Student: The target is ferrous iron transport protein A: MMMQFLVQVRDKNRLEFLKQYGYIVHIAKLTGLVVLEADEKIECQLKNHPDVINIRMADTFQIAR
The starting minibinder is: QNSLDALAATIAAIIQVIQDGKTYTYLIDIYGRVIDSDDNVYTLSQAKKIILKKLKAKDIKKFKRSWRRFLRRFKRLIKRLQ

Modelled complex:
Amino acid sequence: MMMQFLVQVRDKNRLEFLKQYGYIVHIAKLTGLVVLEADEKIECQLKNHPDVINIRMADTFQIAR
Amino acid sequence: QNSLDALAATIAAIIQVIQDGKTYTYLIDIYGRVIDSDDNVYTLSQAKKIILKKLKAKDIKKFKRSWRRFLRRFKRLIKRLQ
Repeated sequence: MMMQFLVQVRDKNRLEFLKQYGYIVHIAKLTGLVVLEADEKIECQLKNHPDVINIRMADTFQIAR
Repeated sequence: QNSLDALAATIAAIIQVIQDGKTYTYLIDIYGRVIDSDDNVYTLSQAKKIILKKLKAKDIKKFKRSWRRFLRRFKRLIKRLQ
């Protein structure tokens, strides 16, 4: 099941590794926060990744579809 | 740097505004602060105004209904996080 995750990375200039886990939807470059669309199982894998400070699922609100 | 890290920690949800096949992504924190793709920070009221300026007249009624629904759902989310 594909979900949207908020991923806080250790180095905001090194985001390429996230592409092997999912699709990068959005980058907040000053905060180092990435919106990653990925399978639900990816949370456990990235939670322990050395370059990931934090990962959590996020509610998504779609407006004016 | 430390204030930006604090802001990242408080992000509670993702907002996607979908118009004419385009998706505009914003982040919103537990305090109702909205962050756009250029890292500008807005109140919910300011964000609504900015989005409305981008809409065609035919889309405004649907957006206003959707925005009210979003506000109700976001309030519930914040209440659960207490």
How does it sit?

Tutor: Every structure and binding outcome here is computed, not measured. The binder's first strand pairs with the target's D59 to I63 stretch, with binder I14 against target L6, V35, A58 and T60. Its third helix covers target F61 and I63, while its first helix and D39 meet the target loop around L30.

Student: Binder W67 rests on target I63, and F70 on F61 and I63. Would W67A with F70Y be predicted to bind less well than the start?

Tutor: Yes, far less well, with no reliable pose. Losing the large tryptophan may hollow out the nonpolar cover over target I63, though the tyrosine could contribute.

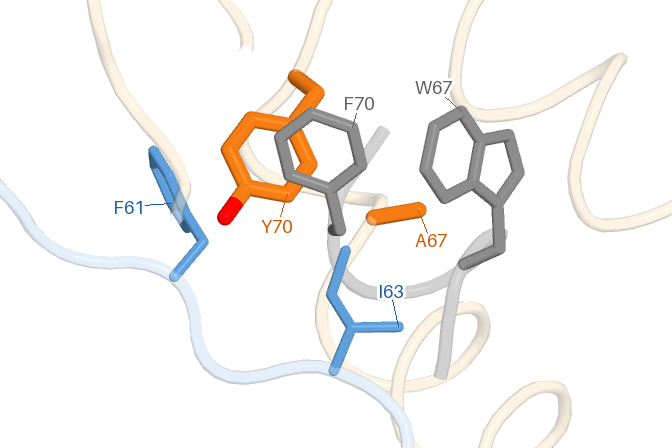
W67A and F70Y laid onto the earlier pose by target F61 and I63, with old side chains gray, new ones orange and target residues blue. In every panel, a dashed line is a polar contact in that particular model; the description keeps to bonds found in a majority of the models.

Student: Binder L27 touches target H26 and L33, D36 grazes H26, and L77 meets D59 and F61. How does predicted binding shift with L27I, D36N and L77F?

Tutor: Sharply downward. Binder I27 trades target L33 for V35, while the other two keep their partners. Isoleucine's branching may fit poorly, but no swap is isolated.

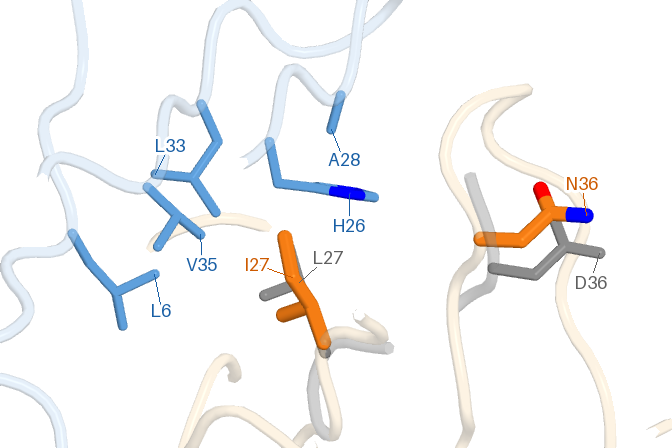
L27I and D36N near target L6, H26, A28, L33 and V35.

Student: Binder L7 brushes target T31, and I11 packs against L6 and L33 while bonding to R56. Up, down or flat for L7I and I11H, again with L77F?

Tutor: Down, in the prediction. Binder I7 loses contact, H11 only skims target R56, and F77 keeps leucine's partners. Polar histidine probably suits the greasy L6 and L33 patch poorly.

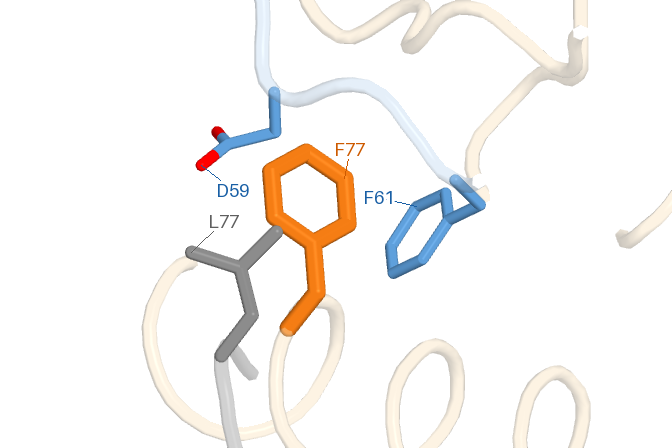
L77F beside target D59 and F61.

Student: Binder I15 leans on target I63, and K62 just reaches A64 and R65. Does I15K with K62Q weaken or strengthen the modelled grip?

Tutor: It weakens it greatly, and no dependable pose emerges. A charge beside nonpolar target I63 may be costly, though the glutamine isn't cleared.

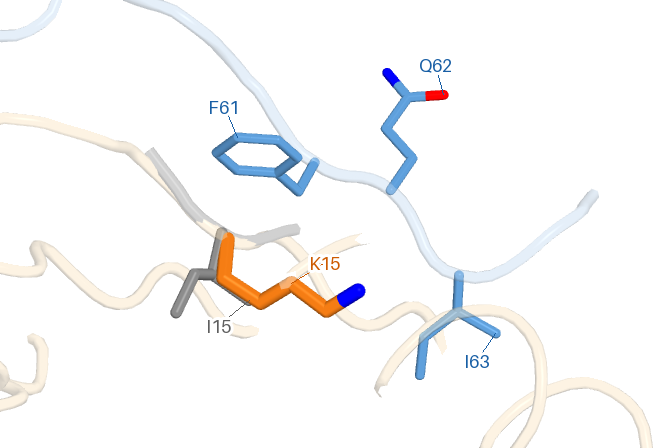
I15K near target F61, Q62 and I63.

Student: At those same binder positions, K62 by target R65 and L77 on D59 and F61, what do K62R and L77K do?

Tutor: They impair predicted binding. Binder R62 remains peripheral. K77 forms a salt bridge with target D59 but leaves F61, and other contacts along the helix disappear. The charge pair apparently cannot replace that packing.

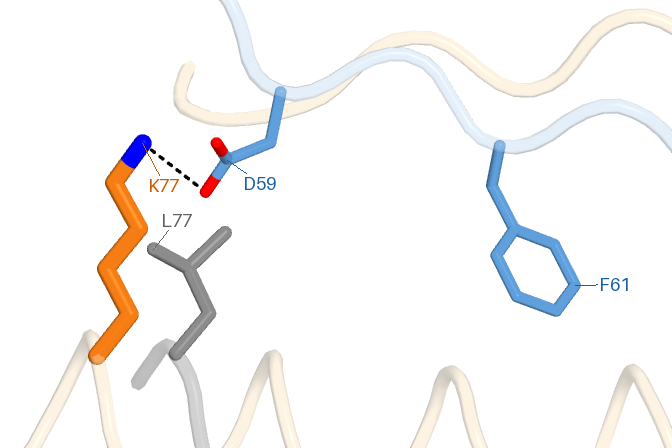
L77K beside target D59 and F61.

Student: Binder K48 has no steady target contact, and K62 hardly any. Does K48L with K62W improve or worsen predicted binding?

Tutor: It improves it, and this becomes the working design. Binder W62 lies against target I63, A64 and R65, and binder I18 and D59 gain a backbone bond and a salt bridge, respectively, to R65. The broad ring plausibly secures this strand end, though L48, still away from the target, may help indirectly.

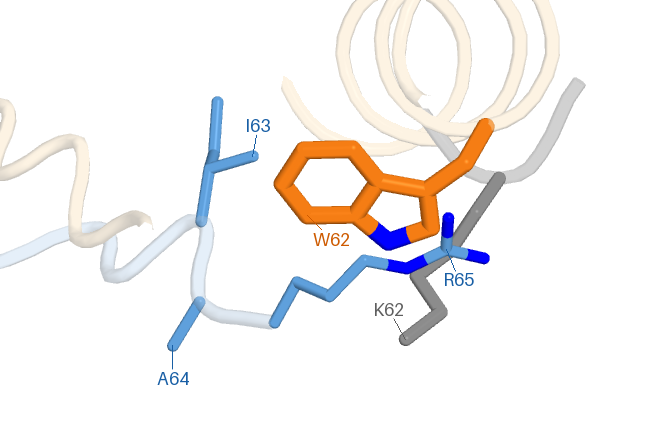
K62W beside target I63, A64 and R65.

Student: Binder I15 now only grazes target F61, and D20 has no lasting contact. Would I15H with D20G be expected to bind less well than the working design?

Tutor: Yes, much less well, without a trustworthy pose. Glycine might loosen the binder's loop, but the contacts don't identify a cause.

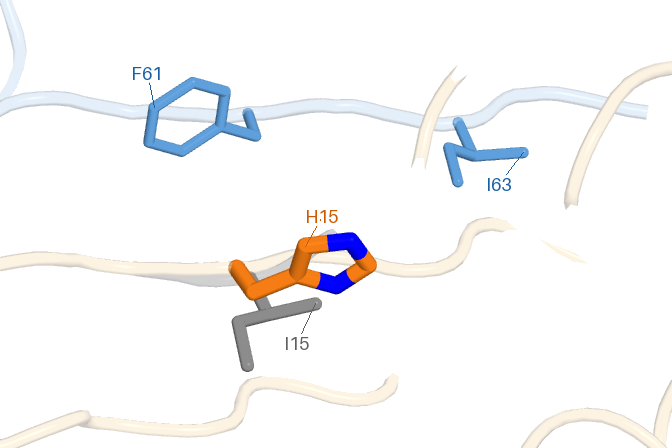
I15H near target F61 and I63.

Student: How does predicted binding shift if I15H instead accompanies L52I, at a binder helix position off the interface?

Tutor: Steeply downward, again with no settled pose. Histidine is common to both designs, yet either companion swap could disturb the binder's fold.

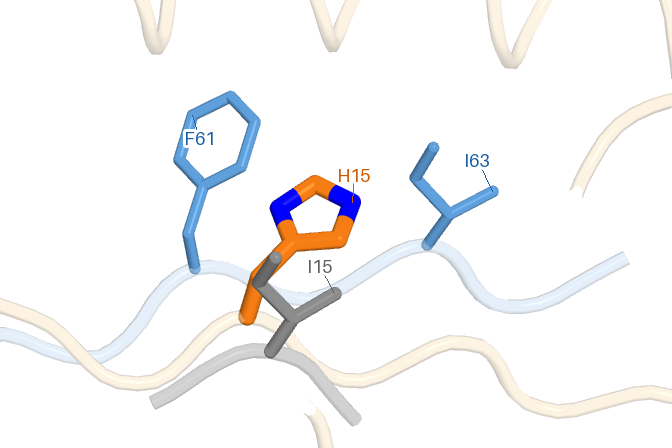
I15H with target F61 and I63.

Student: Binder D38 forms a salt bridge with target K29, while D39 packs against A28 and L30 and bonds to the loop's backbone. Up, down or flat for D38S with D39T?

Tutor: Flat, as computed, so the working design stands. Binder S38 makes a backbone bond with target L30, T39 still touches L30, and the first helix shifts its contacts. These may offset the lost bonds.

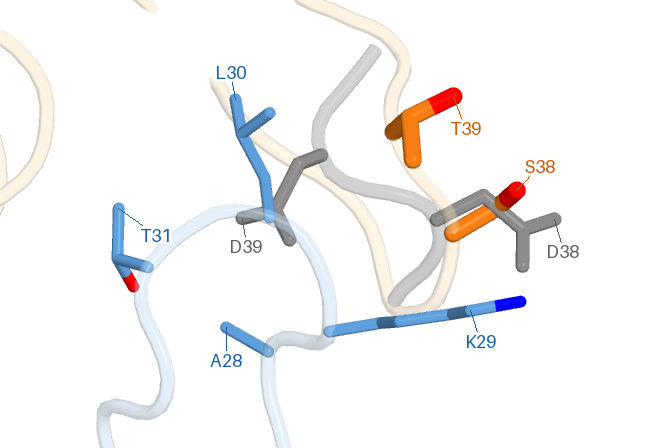
D38S and D39T by target A28, K29, L30 and T31.

Student: Binder L44 and A57 make no steady target contact, and I15 skims target F61. Do I15H, L44Y and A57V weaken or strengthen the modelled grip?

Tutor: They strengthen it, and all three carry forward. Binder H15 packs against target F61 and I63, and S37 gains a backbone bond with K29. Y44 and V57 stay off the target. Histidine's effect seems to depend on its companions, for reasons the contacts don't reveal.

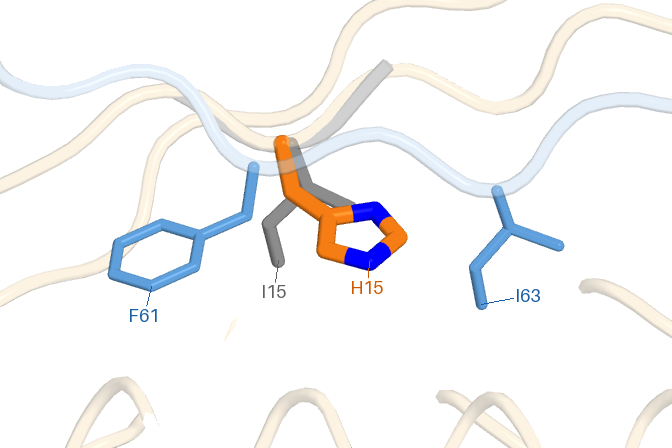
I15H alongside target F61 and I63.

Student: Binder R73 and F74 both press on target F61. What do R73E and F74W do?

Tutor: They impair expected binding. Binder E73 still touches target F61, but W74 scarcely does. The larger ring may not fit, and the charge reversal could also matter.

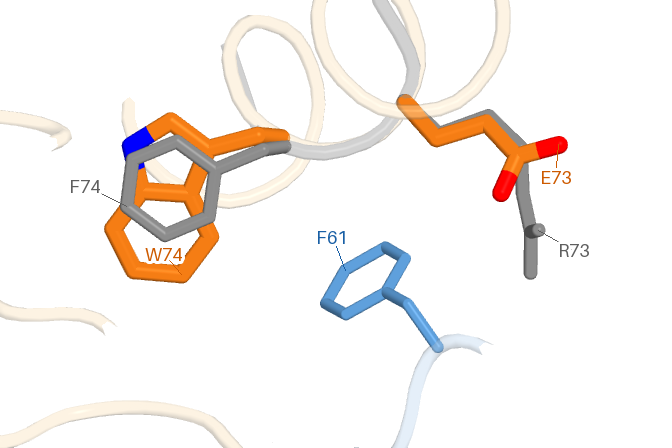
R73E and F74W around target F61.

Student: Binder Q16 and I18 pair with the target's strand, Q16 also touching T60 and bonding to Q62. Binder S66 touches target I63. Do Q16R, I18V and S66A improve or worsen predicted binding?

Tutor: They worsen it greatly. The strand pairing survives and A66 keeps its contact, but binder R16 leaves target T60 and Q62 for Q4, and contacts with K29 vanish. Backbone pairing alone seems insufficient.

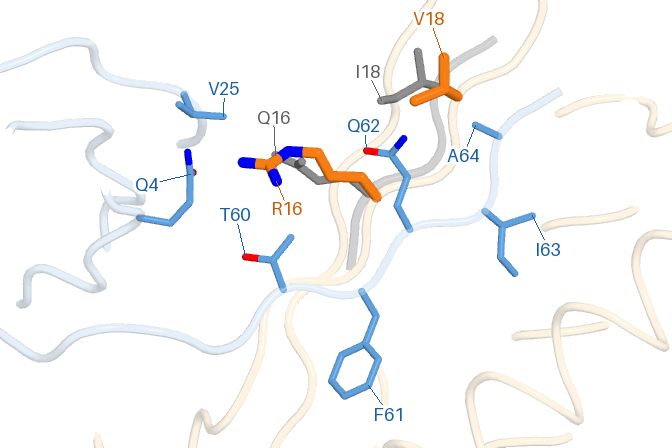
Q16R and I18V near target Q4, V25 and T60 through A64.

Student: Binder H15 sits on target F61 and I63, and D39 holds the L30 loop. Would H15V with D39G be predicted to bind less well?

Tutor: Yes, far less well. Both new residues make only glancing contact, and binder L27 leaves target H26 and L33. Glycine has no side chain to hold the loop, so two sites probably loosen together.

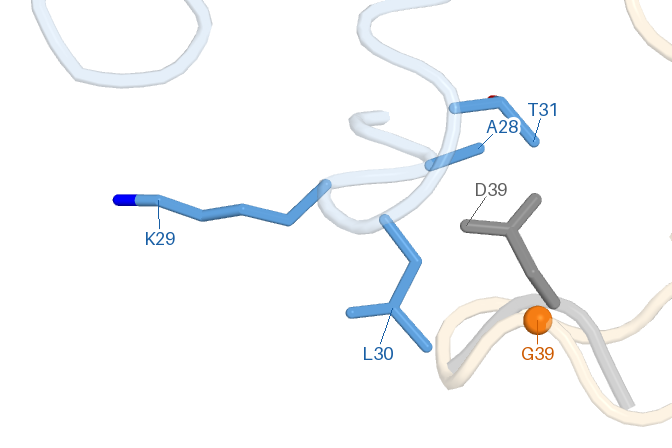
D39G by target A28, K29, L30 and T31.

Student: Binder Q1 brushes target K12, and L77 meets D59 and F61. How does predicted binding shift with Q1S and L77Y?

Tutor: Upward, giving a new working design. Binder S1 has no steady contact, and Y77 keeps leucine's partners. A ring with a polar tip may suit a spot both aromatic and acidic, though the contacts don't establish that.

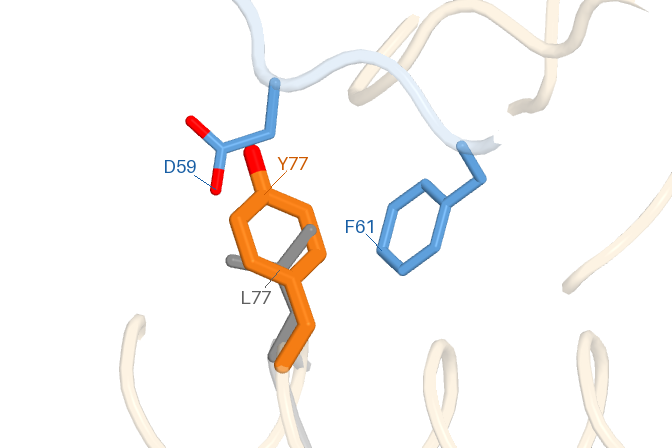
L77Y beside target D59 and F61.

Student: Binder D5 bonds to target Q8, while S37 and D38 hold K29 by a backbone bond and a salt bridge. Up, down or flat for D5F, S37L and D38G?

Tutor: Far down in the prediction, with no credible pose. Stripping polar groups from two sites at once is a likely reason.

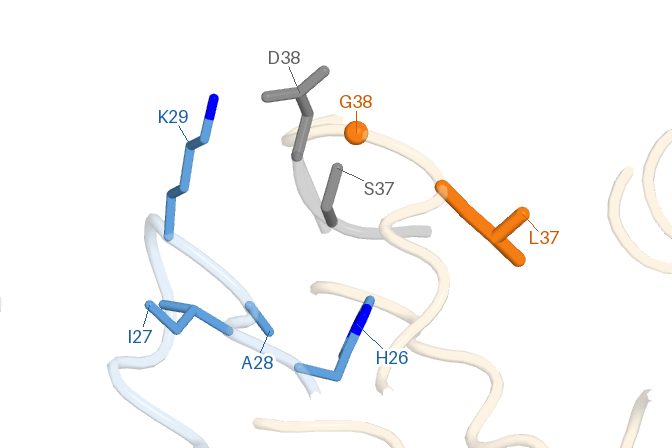
S37L and D38G laid onto the earlier pose by target H26, I27, A28 and K29.

Student: Binder Q19 grazes target R65, and F63 rests on I63. Does Q19K with F63Y weaken or strengthen the modelled grip?

Tutor: It weakens it. Binder K19 loses touch, Y63 stays on target I63, and H15 trades packing on F61 for a bond to its backbone. Lysine may be repelled by target R65, or the hydroxyl may fit poorly.

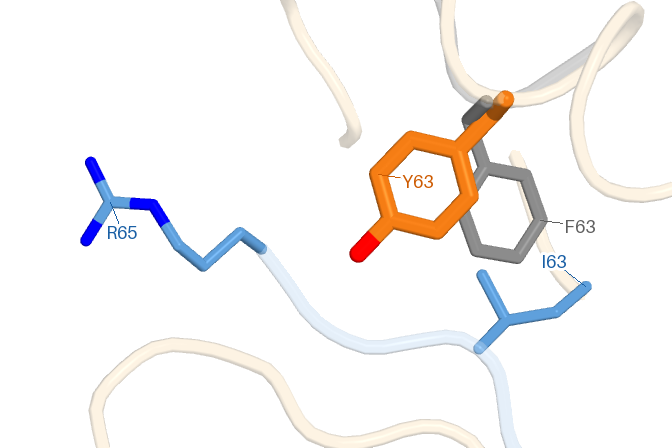
F63Y near target I63 and R65.

Student: Binder A8 touches target T31 and bonds to R56 through backbone, and Y77 meets D59 and F61. What do A8R and Y77L do?

Tutor: They severely impair predicted binding. Binder R8 adds contacts with target Q8 and L33, but L4 loses T31 and D5 loses Q8. L77 keeps tyrosine's partners and served in earlier working designs, so I suspect arginine crowds the first helix.

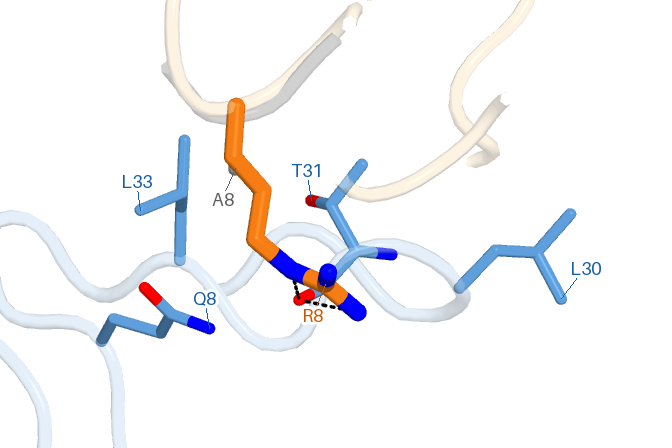
A8R among target Q8, L30, T31 and L33.

Student: Binder S37 bonds to target K29, and D39 to the backbone of K29 through T31. Does S37W with D39Y improve or worsen predicted binding?

Tutor: It worsens it markedly. Binder W37 only skims the target, and Y39 touches L30 and T31 without those hydrogen bonds. The rings are probably too bulky here.

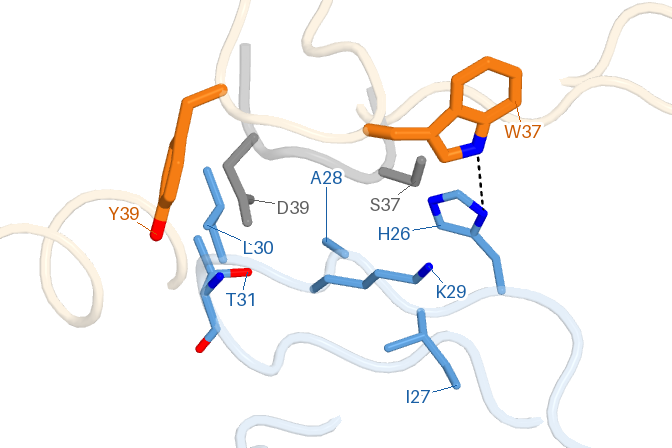
S37W and D39Y along target H26 through T31.

Student: Which design is best overall?

Tutor: The one with Q1S, I15H, L44Y, K48L, A57V, K62W and L77Y, predicted to bind far better than the start, with a confidently modelled interface: SNSLDALAATIAAIHQVIQDGKTYTYLIDIYGRVIDSDDNVYTYSQALKIILKKLKVKDIKWFKRSWRRFLRRFKRYIKRLQ

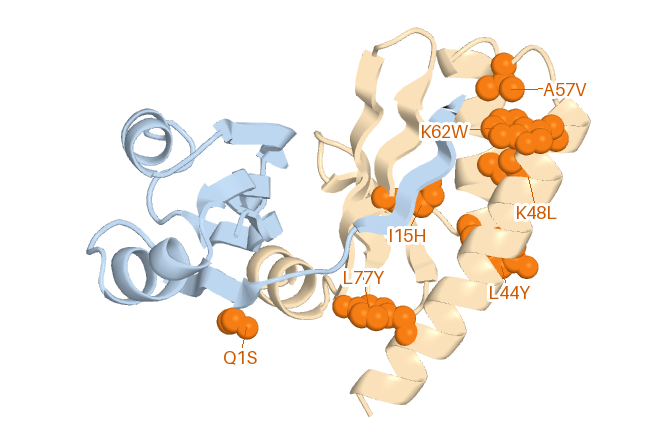
The final complex, target pale blue and binder pale orange, with side chains that differ from the start as orange spheres.

Student: What does this target want from a binder?

Tutor: The predictions favor strand pairing through binder I14, Q16 and I18, with nonpolar I11, I14 and L27 against the target's L6, L33 and V35 patch. Around target F61 and I63 they favor rings: binder W62, F63, F70, F74 and Y77, probably supported by W67. Histidine at binder 15 is favored only in some company. Near the target's K29 to T31 loop, they prefer compact polar residues at binder 37 to 39 and a small one at 8.

They discourage bulk or glycine against that loop, lysine at binder 15 or 77, and trading nonpolar packing for polar contacts. Since every design combines swaps, these single-position preferences remain inferences.